The starting design is a nanobody modelled against an FeS cluster biogenesis domain-containing protein from the TACK group. Its CDR3 runs along a target strand, while CDR1, CDR2 and part of the framework cover the neighbouring surface. All structures and binding verdicts here are computed predictions, with no experiment behind them.

Target: MSNTQTTKLVTITPKAAEKVKAFMAEETEKPEFLRVYVQGGGCSGLSYGMGFEKASEEDDLVIEENGVKMVIDSYSVDYLKGANIDYIESLMGAGFKINNPNVTKSCSCGSSFSTS

Starting nanobody: QVQLAESGGGLVQAGGSLRLSCAASGRISSFPNMGWFRQAPGKERDFVAGIIIDAGNTYYADSVKGRFTITRDNYKNTLYLQMDSLKPEDTAVYYCKGFEPYGSPFGVRTVWGQGTLVTVSS

Predicted complex (target, then binder):
């Protein structure tokens, strides 16, 4: 079926997905969704964020990959298209990193971006 | 837990203006973004306008572009919707929405206000 193509707007690596599921299992509220969003901040003016949420909203886009259900506000899609969630461990610490090769970066912090 | 409370709704003639307010019980600067939604009788809740709180970037549904303006005041912890050139089709209950950190360092929760009715008469 040529019209059944699914384009995933946000992706998550297997390593990050396993960490998300592990952290969700530790939460008292038993969240089922990873909310991915854009926020103000970072040295370029915008940055990505994520958080654990119990329920989706009617206007959310829901994407499931590697056993993780991600939710995205419908009006944020243009900023989030192409974002990839990874989990990295280094000598400086461990944590989630959200990358998007499709956006312009104007600083060295790695998480921020500019739309202009 | 931050609570949101809308005000400013009422009855207005077509072509008129209203300004809605959404007062937060805490700091809206902790919200990544906020927005206004509306629900007309018998219809699904529709997006109206949104704003990224720290950055100030705004977004509008096509049906309200050029007529509505979303703003925020981080000092007063209040989100506003200036509605100009109102049409009968704008009649709806208007809701304020945001989400905030909750429960744990990783937890978030969506927060809705209770709504304020806007009626636009022809």
């Amino acid at each position: 079926m040529s019209n059944t193509q699914t384009t995933k707007l946000v992706t998550i690596t297997p390593k990050a997905a396993e960490k998300v599921k592990a952290f969700m299992a530790e939460e008292t509220e038993k969240p089922e969704f990873l909310r991915v969003y854009v926020q103000g901040g970072g040295c370029s003016g915008l940055s990505y964020g994520m958080g654990f949420e119990k329920a989706s909203e009617e206007d959310d886009l829901v994407i499931e990959e590697n056993g993780v259900k991600m939710v995205i506000d419908s009006y944020s899609v243009d900023y989030l298209k192409g974002a990839n969630i990874d989990y990295i461990e280094s000598l400086m610490g461990a944590g989630f990193k959200i990358n998007n090769p499709n956006v312009t970066k104007s600083c060295s912090c790695g998480s921020s971006f500019s739309t202009s | 837990q931050v609570q949101l409370a809308e005000s400013g709704g009422g009855l207005v003639q077509a072509g008129g203006s209203l300004r809605l307010s959404c007062a937060a019980s805490g700091r809206i600067s902790s919200f990544p973004n906020m927005g206004w939604f509306r629900q007309a009788p018998g219809k699904e809740r529709d997006f109206v306008a949104g704003i990224i709180i720290d950055a100030g970037n705004t977004y509008y549904a096509d049906s309200v572009k050029g007529r509505f303006t979303i703003t925020r005041d981080n000092y007063k912890n209040t989100l506003y919707l200036q509605m100009d050139s109102l049409k009968p089709e704008d009649t709806a209950v208007y809701y304020c929405k945001g989400f905030e950190p909750y429960g744990s360092p990783f937890g978030v929760r969506t927060v809705w206000g209770q709504g304020t009715l806007v009626t636009v008469s022809s």

Numbering is sequential along each chain. Binder F106 and V108 form backbone hydrogen bonds with target F52, binder K97 bridges to target D59 and D73, and binder N33, F47 and Y59 surround target Y75. Each candidate mutates the parent, the best binder so far.

## Positions 57 and 97

Where do N to L at position 57 and K to R at position 97 put us: stronger binder, weaker binder, or no change? Weaker, by prediction. No reliable pose emerges. Arginine keeps the charge but may fit poorly between target D59 and D73, though the leucine could also be responsible.

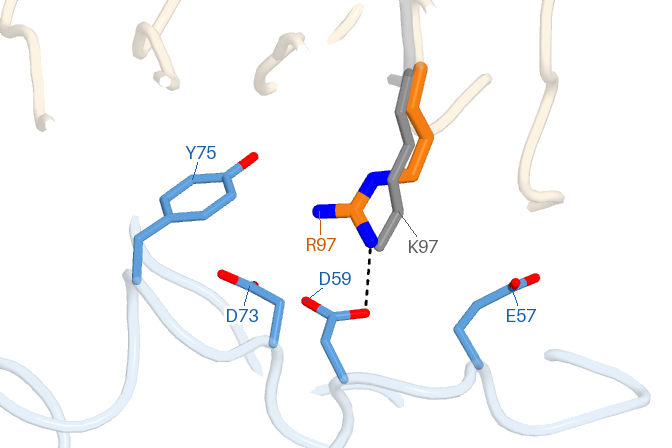
K to R at position 97 near target D59 and D73, with the old side chain gray, the new orange and the target residues blue. Here and below, any dashes link polar atoms that lie close in one sampled model; the discussion ignores those that don't recur across predictions.

## Leucine at 33

What does N to L at position 33 do to binding? Predicted binding weakens. The asparagine hydrogen-bonds to target Y75, whereas the mutant cannot be placed with confidence. Leucine may be too bulky or too nonpolar here.

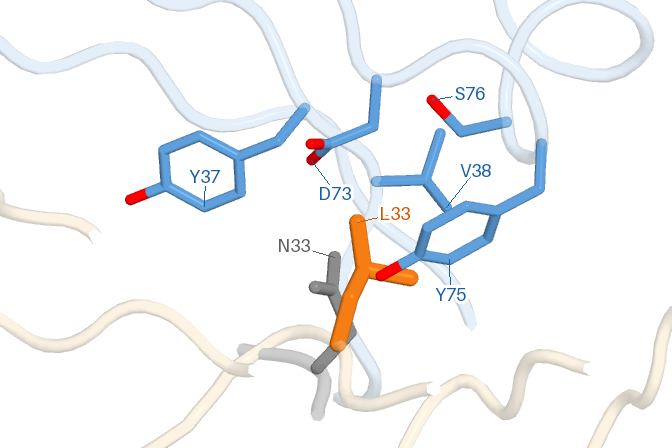
N to L at position 33, beside target V38, D73 and Y75.

## Positions 33 and 59

Are N to T at position 33 and Y to K at position 59 together beneficial, detrimental, or neutral? Beneficial, the prediction says, and this becomes the parent.

Threonine rests against target Y75 without asparagine's hydrogen bond. Lysine gives up target Y79 but reaches D78 with a salt bridge and the S74 backbone with a hydrogen bond. Meanwhile, binder K97 loses target D73. We cannot credit either mutation alone.

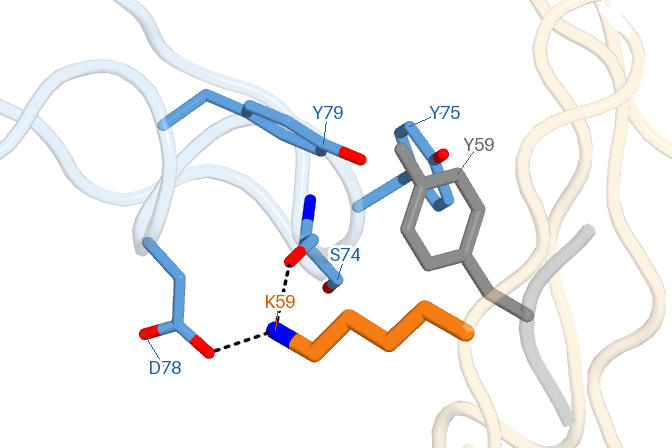
Y to K at position 59, with target S74, Y75, D78 and Y79.

## Proline at 97

Could K to P at position 97 tighten the hold? No, the predicted hold is far looser. No dependable pose remains. Proline cannot make lysine's salt bridge to target D59, and it may also distort the binder's strand.

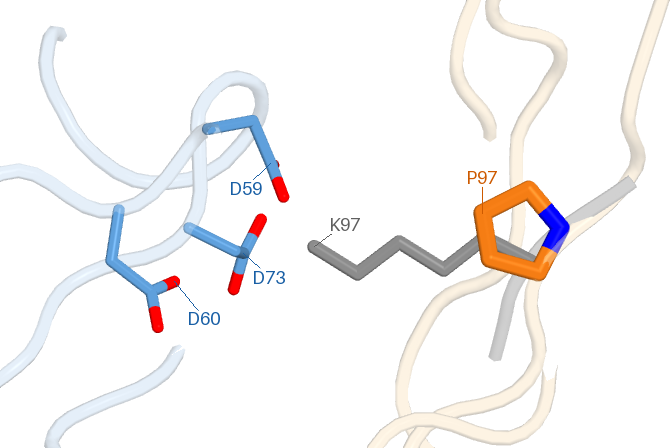
K to P at position 97, overlaid on the parent's pose near target D59, D60 and D73.

## Positions 99 and 108

True or false: F to H at position 99 with V to I at position 108 boosts affinity? True, predicted affinity rises greatly, and both carry forward.

Phenylalanine lies against target R35 and Y37; histidine keeps R35 and hydrogen-bonds to D73. The larger isoleucine picks up target Y37 and preserves the backbone bond to F52, while binder K97 regains target D73. The pair plausibly satisfies an acidic group while keeping an aromatic ring covered.

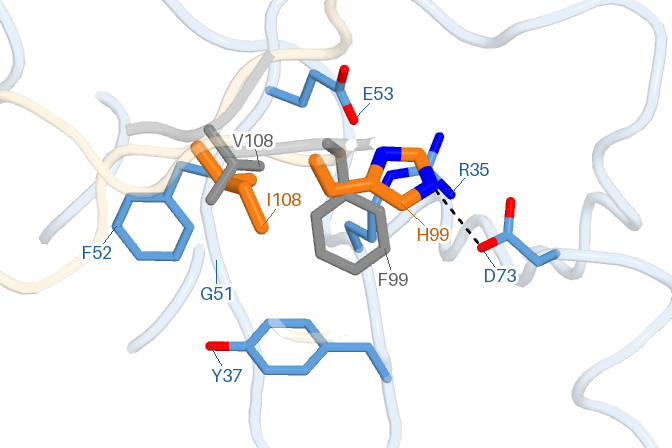
F to H at position 99 and V to I at position 108, with target R35, Y37, F52 and D73.

## Positions 33 and 57

Should T to S at position 33 with N to D at position 57 raise or lower binding relative to the parent? Neither, by prediction, so the parent stays. Both old residues only graze the target. Serine adds a hydrogen bond to target Y75 and aspartate meets target L46, yet these extra contacts bring no evident gain.

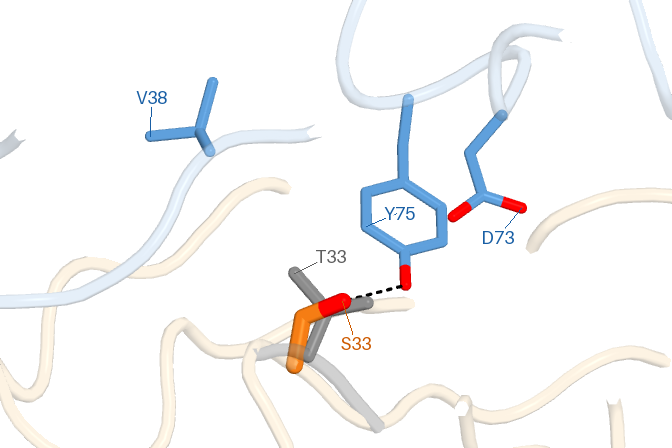
T to S at position 33, near target V38, D73 and Y75.

## Valine at 33

Does T to V at position 33 make a stronger binder, a weaker one, or no change? A weaker one, as modelled. Valine sits more closely against target V38 and Y75, but binder K97 and H99 both lose their bonds to target D73. Replacing a hydroxyl with a methyl may unsettle that polar network.

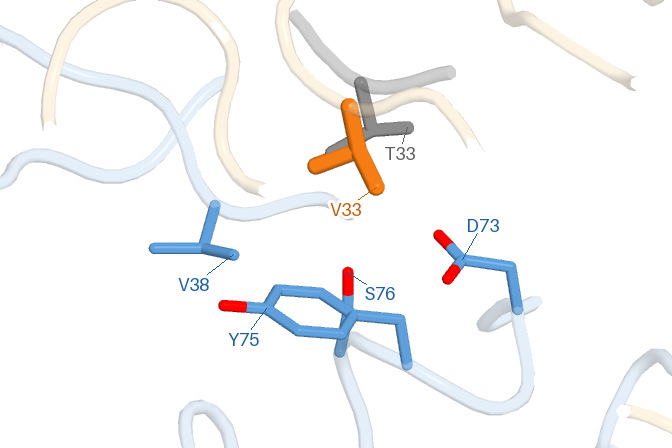
T to V at position 33, among target V38, D73, Y75 and S76.

## Tyrosine at 59

What follows from K to Y at position 59? Predicted binding strengthens, giving a new parent. The salt bridge to target D78 goes, and the restored ring spreads across target Y75, S76 and Y79. In this background, broad packing seems worth more than the charge pair.

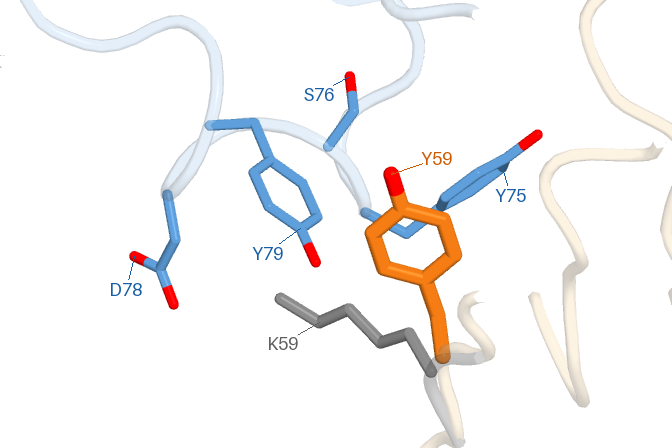
K to Y at position 59, with target Y75, S76, D78 and Y79.

## Positions 54 and 102

Which describes D to L at position 54 with Y to R at position 102: beneficial, detrimental, or neutral? Detrimental, by prediction. The old residues lie against target G40 and E29 respectively, and their replacements scarcely reach them. Arginine forms no salt bridge despite the nearby opposite charge.

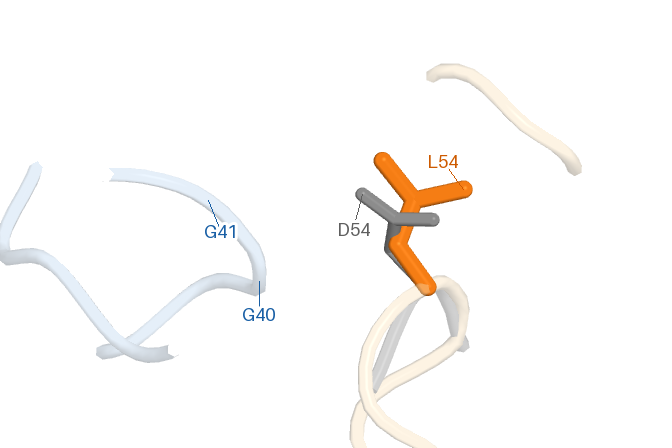
D to L at position 54, beside target G40 and G41.

## Positions 102 and 106

Might Y to V at position 102 with F to I at position 106 grip more tightly? No, the modelled grip loosens. Isoleucine retains the packing and backbone bond with target F52. Valine, however, loses target E29, and binder S104 loses its hydrogen bond to target E27. That suggests position 102 without isolating it.

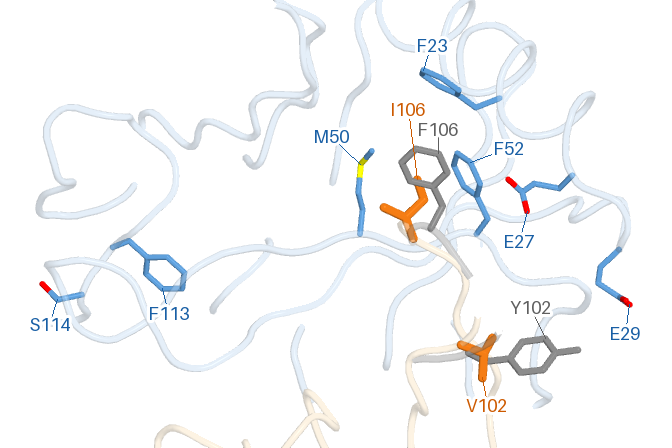
Y to V at position 102 and F to I at position 106, with target E27, E29 and F52.

## Glutamine at 102

True or false: Y to Q at position 102 increases affinity? False; predicted affinity falls. Again, contact with target E29 disappears along with the bond from binder S104 to target E27, now through a single mutation. The tyrosine ring may hold this stretch of CDR3 in place.

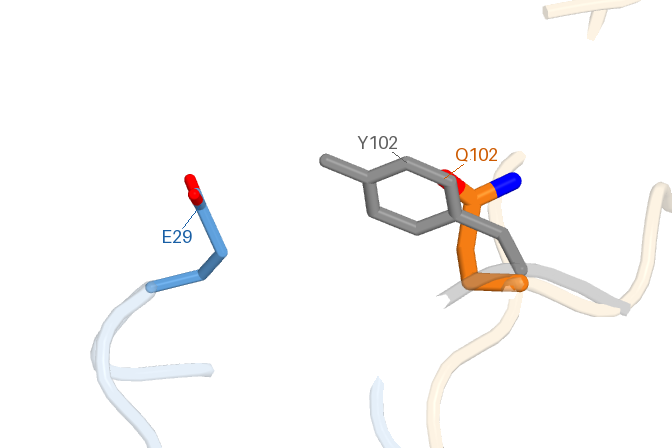
Y to Q at position 102, near target E29.

## Tyrosine at 57

Would we expect N to Y at position 57 to raise or lower binding? Lower it, most likely. In this parent, the asparagine hydrogen-bonds to target Y79. Tyrosine instead meets target L46 and bonds to the S44 backbone, apparently a poor exchange.

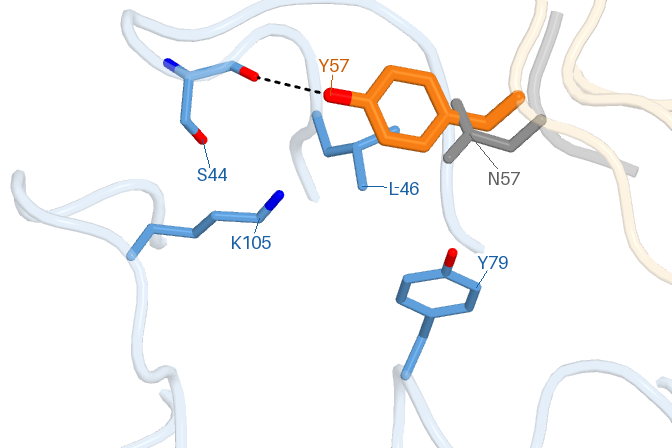
N to Y at position 57, with target S44, L46 and Y79.

## Positions 57 and 109

How would you sort N to L at position 57 with R to Y at position 109: stronger, weaker, or unchanged? Far weaker, as computed. Leucine touches target L46 and Y79 but cannot keep asparagine's hydrogen bond, and binder Y59 slips off target S76. Position 109 only brushes target E53 either way, though losing a positive charge near that acid could contribute.

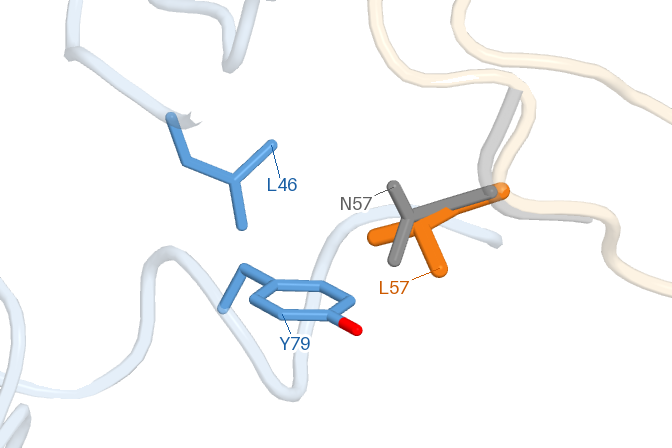
N to L at position 57, beside target L46 and Y79.

## Asparagine at 33

What consequence does T to N at position 33 have? Essentially none for predicted binding, so threonine stays. A glancing contact becomes a hydrogen bond to target Y75, without benefit. Neither half of the earlier mutation pair at 33 and 59 proves necessary, so its gain may have depended on that background.

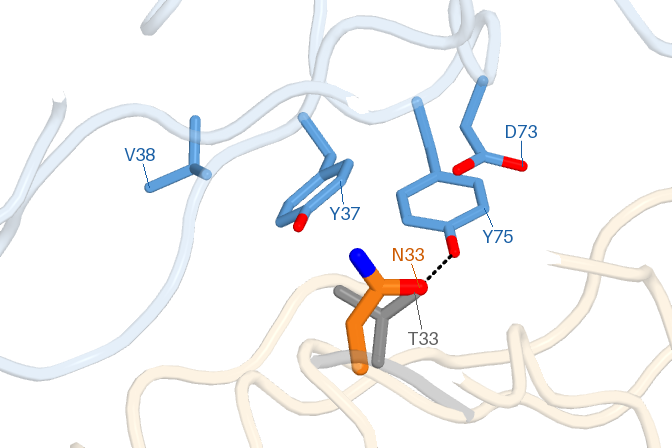
T to N at position 33, near target V38, D73 and Y75.

## Aspartate at 110

Is T to D at position 110 beneficial, detrimental, or neutral? Strongly detrimental, by prediction. Threonine hydrogen-bonds to target E53 through both backbone and side chain, and touches E57. The mutant has no trustworthy pose, plausibly because these acids repel aspartate.

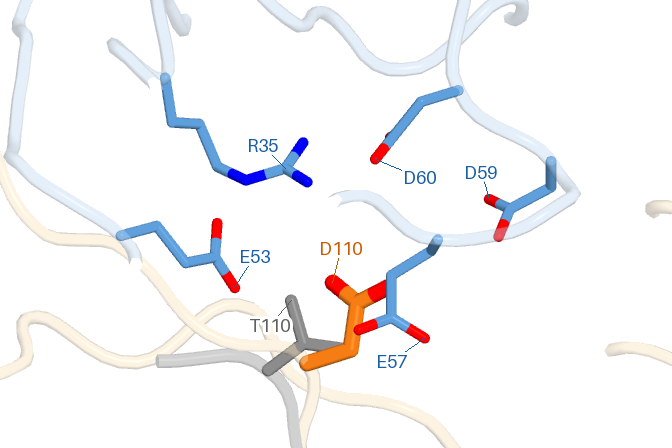
T to D at position 110, overlaid on the parent's pose near target E53, E57 and D59.

## Valine at 32

Could P to V at position 32 give a tighter hold? No, the predicted hold stays similar, and proline remains. Both residues lean on target Y37, which seems content with either small nonpolar partner.

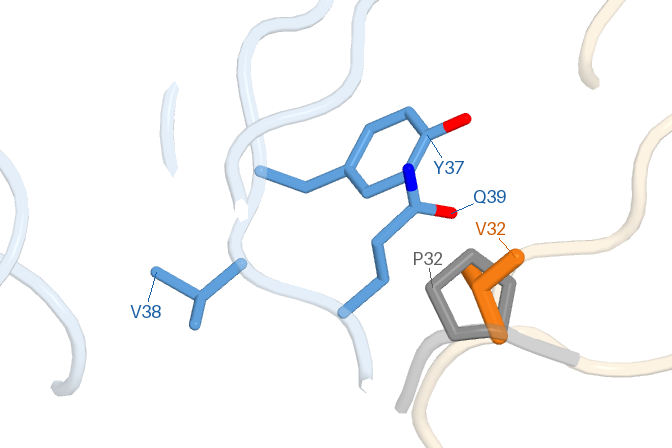
P to V at position 32, with target Y37, V38 and Q39.

## What the target wants

The best design, predicted to bind far better than the start, carries N to T at position 33, F to H at position 99 and V to I at position 108.

Final nanobody: QVQLAESGGGLVQAGGSLRLSCAASGRISSFPTMGWFRQAPGKERDFVAGIIIDAGNTYYADSVKGRFTITRDNYKNTLYLQMDSLKPEDTAVYYCKGHEPYGSPFGIRTVWGQGTLVTVSS

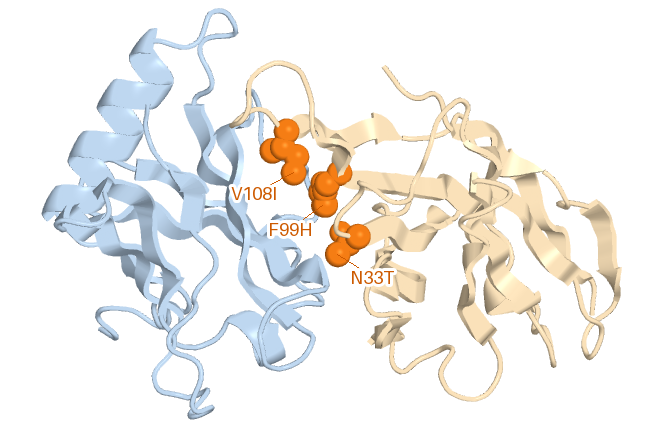
The final complex, with the target pale blue, the binder pale orange and side chains differing from the start as orange spheres.

The predictions favor a CDR3 whose backbone pairs with target F52 through positions 106 and 108, with H99 and I108 together covering target R35, Y37 and D73. Facing the target's acids, they favor lysine at 97 and an uncharged hydrogen-bonding threonine at 110. They prefer tyrosine at 59, across target Y75 and Y79, and at 102, against target E29. Small polar residues suit binder positions 33 and 57, while 32 accepts proline or valine.

They disfavor leucine or valine at 33, bulky residues at 57, proline at 97, losing the ring at 102, and a negative charge at 110.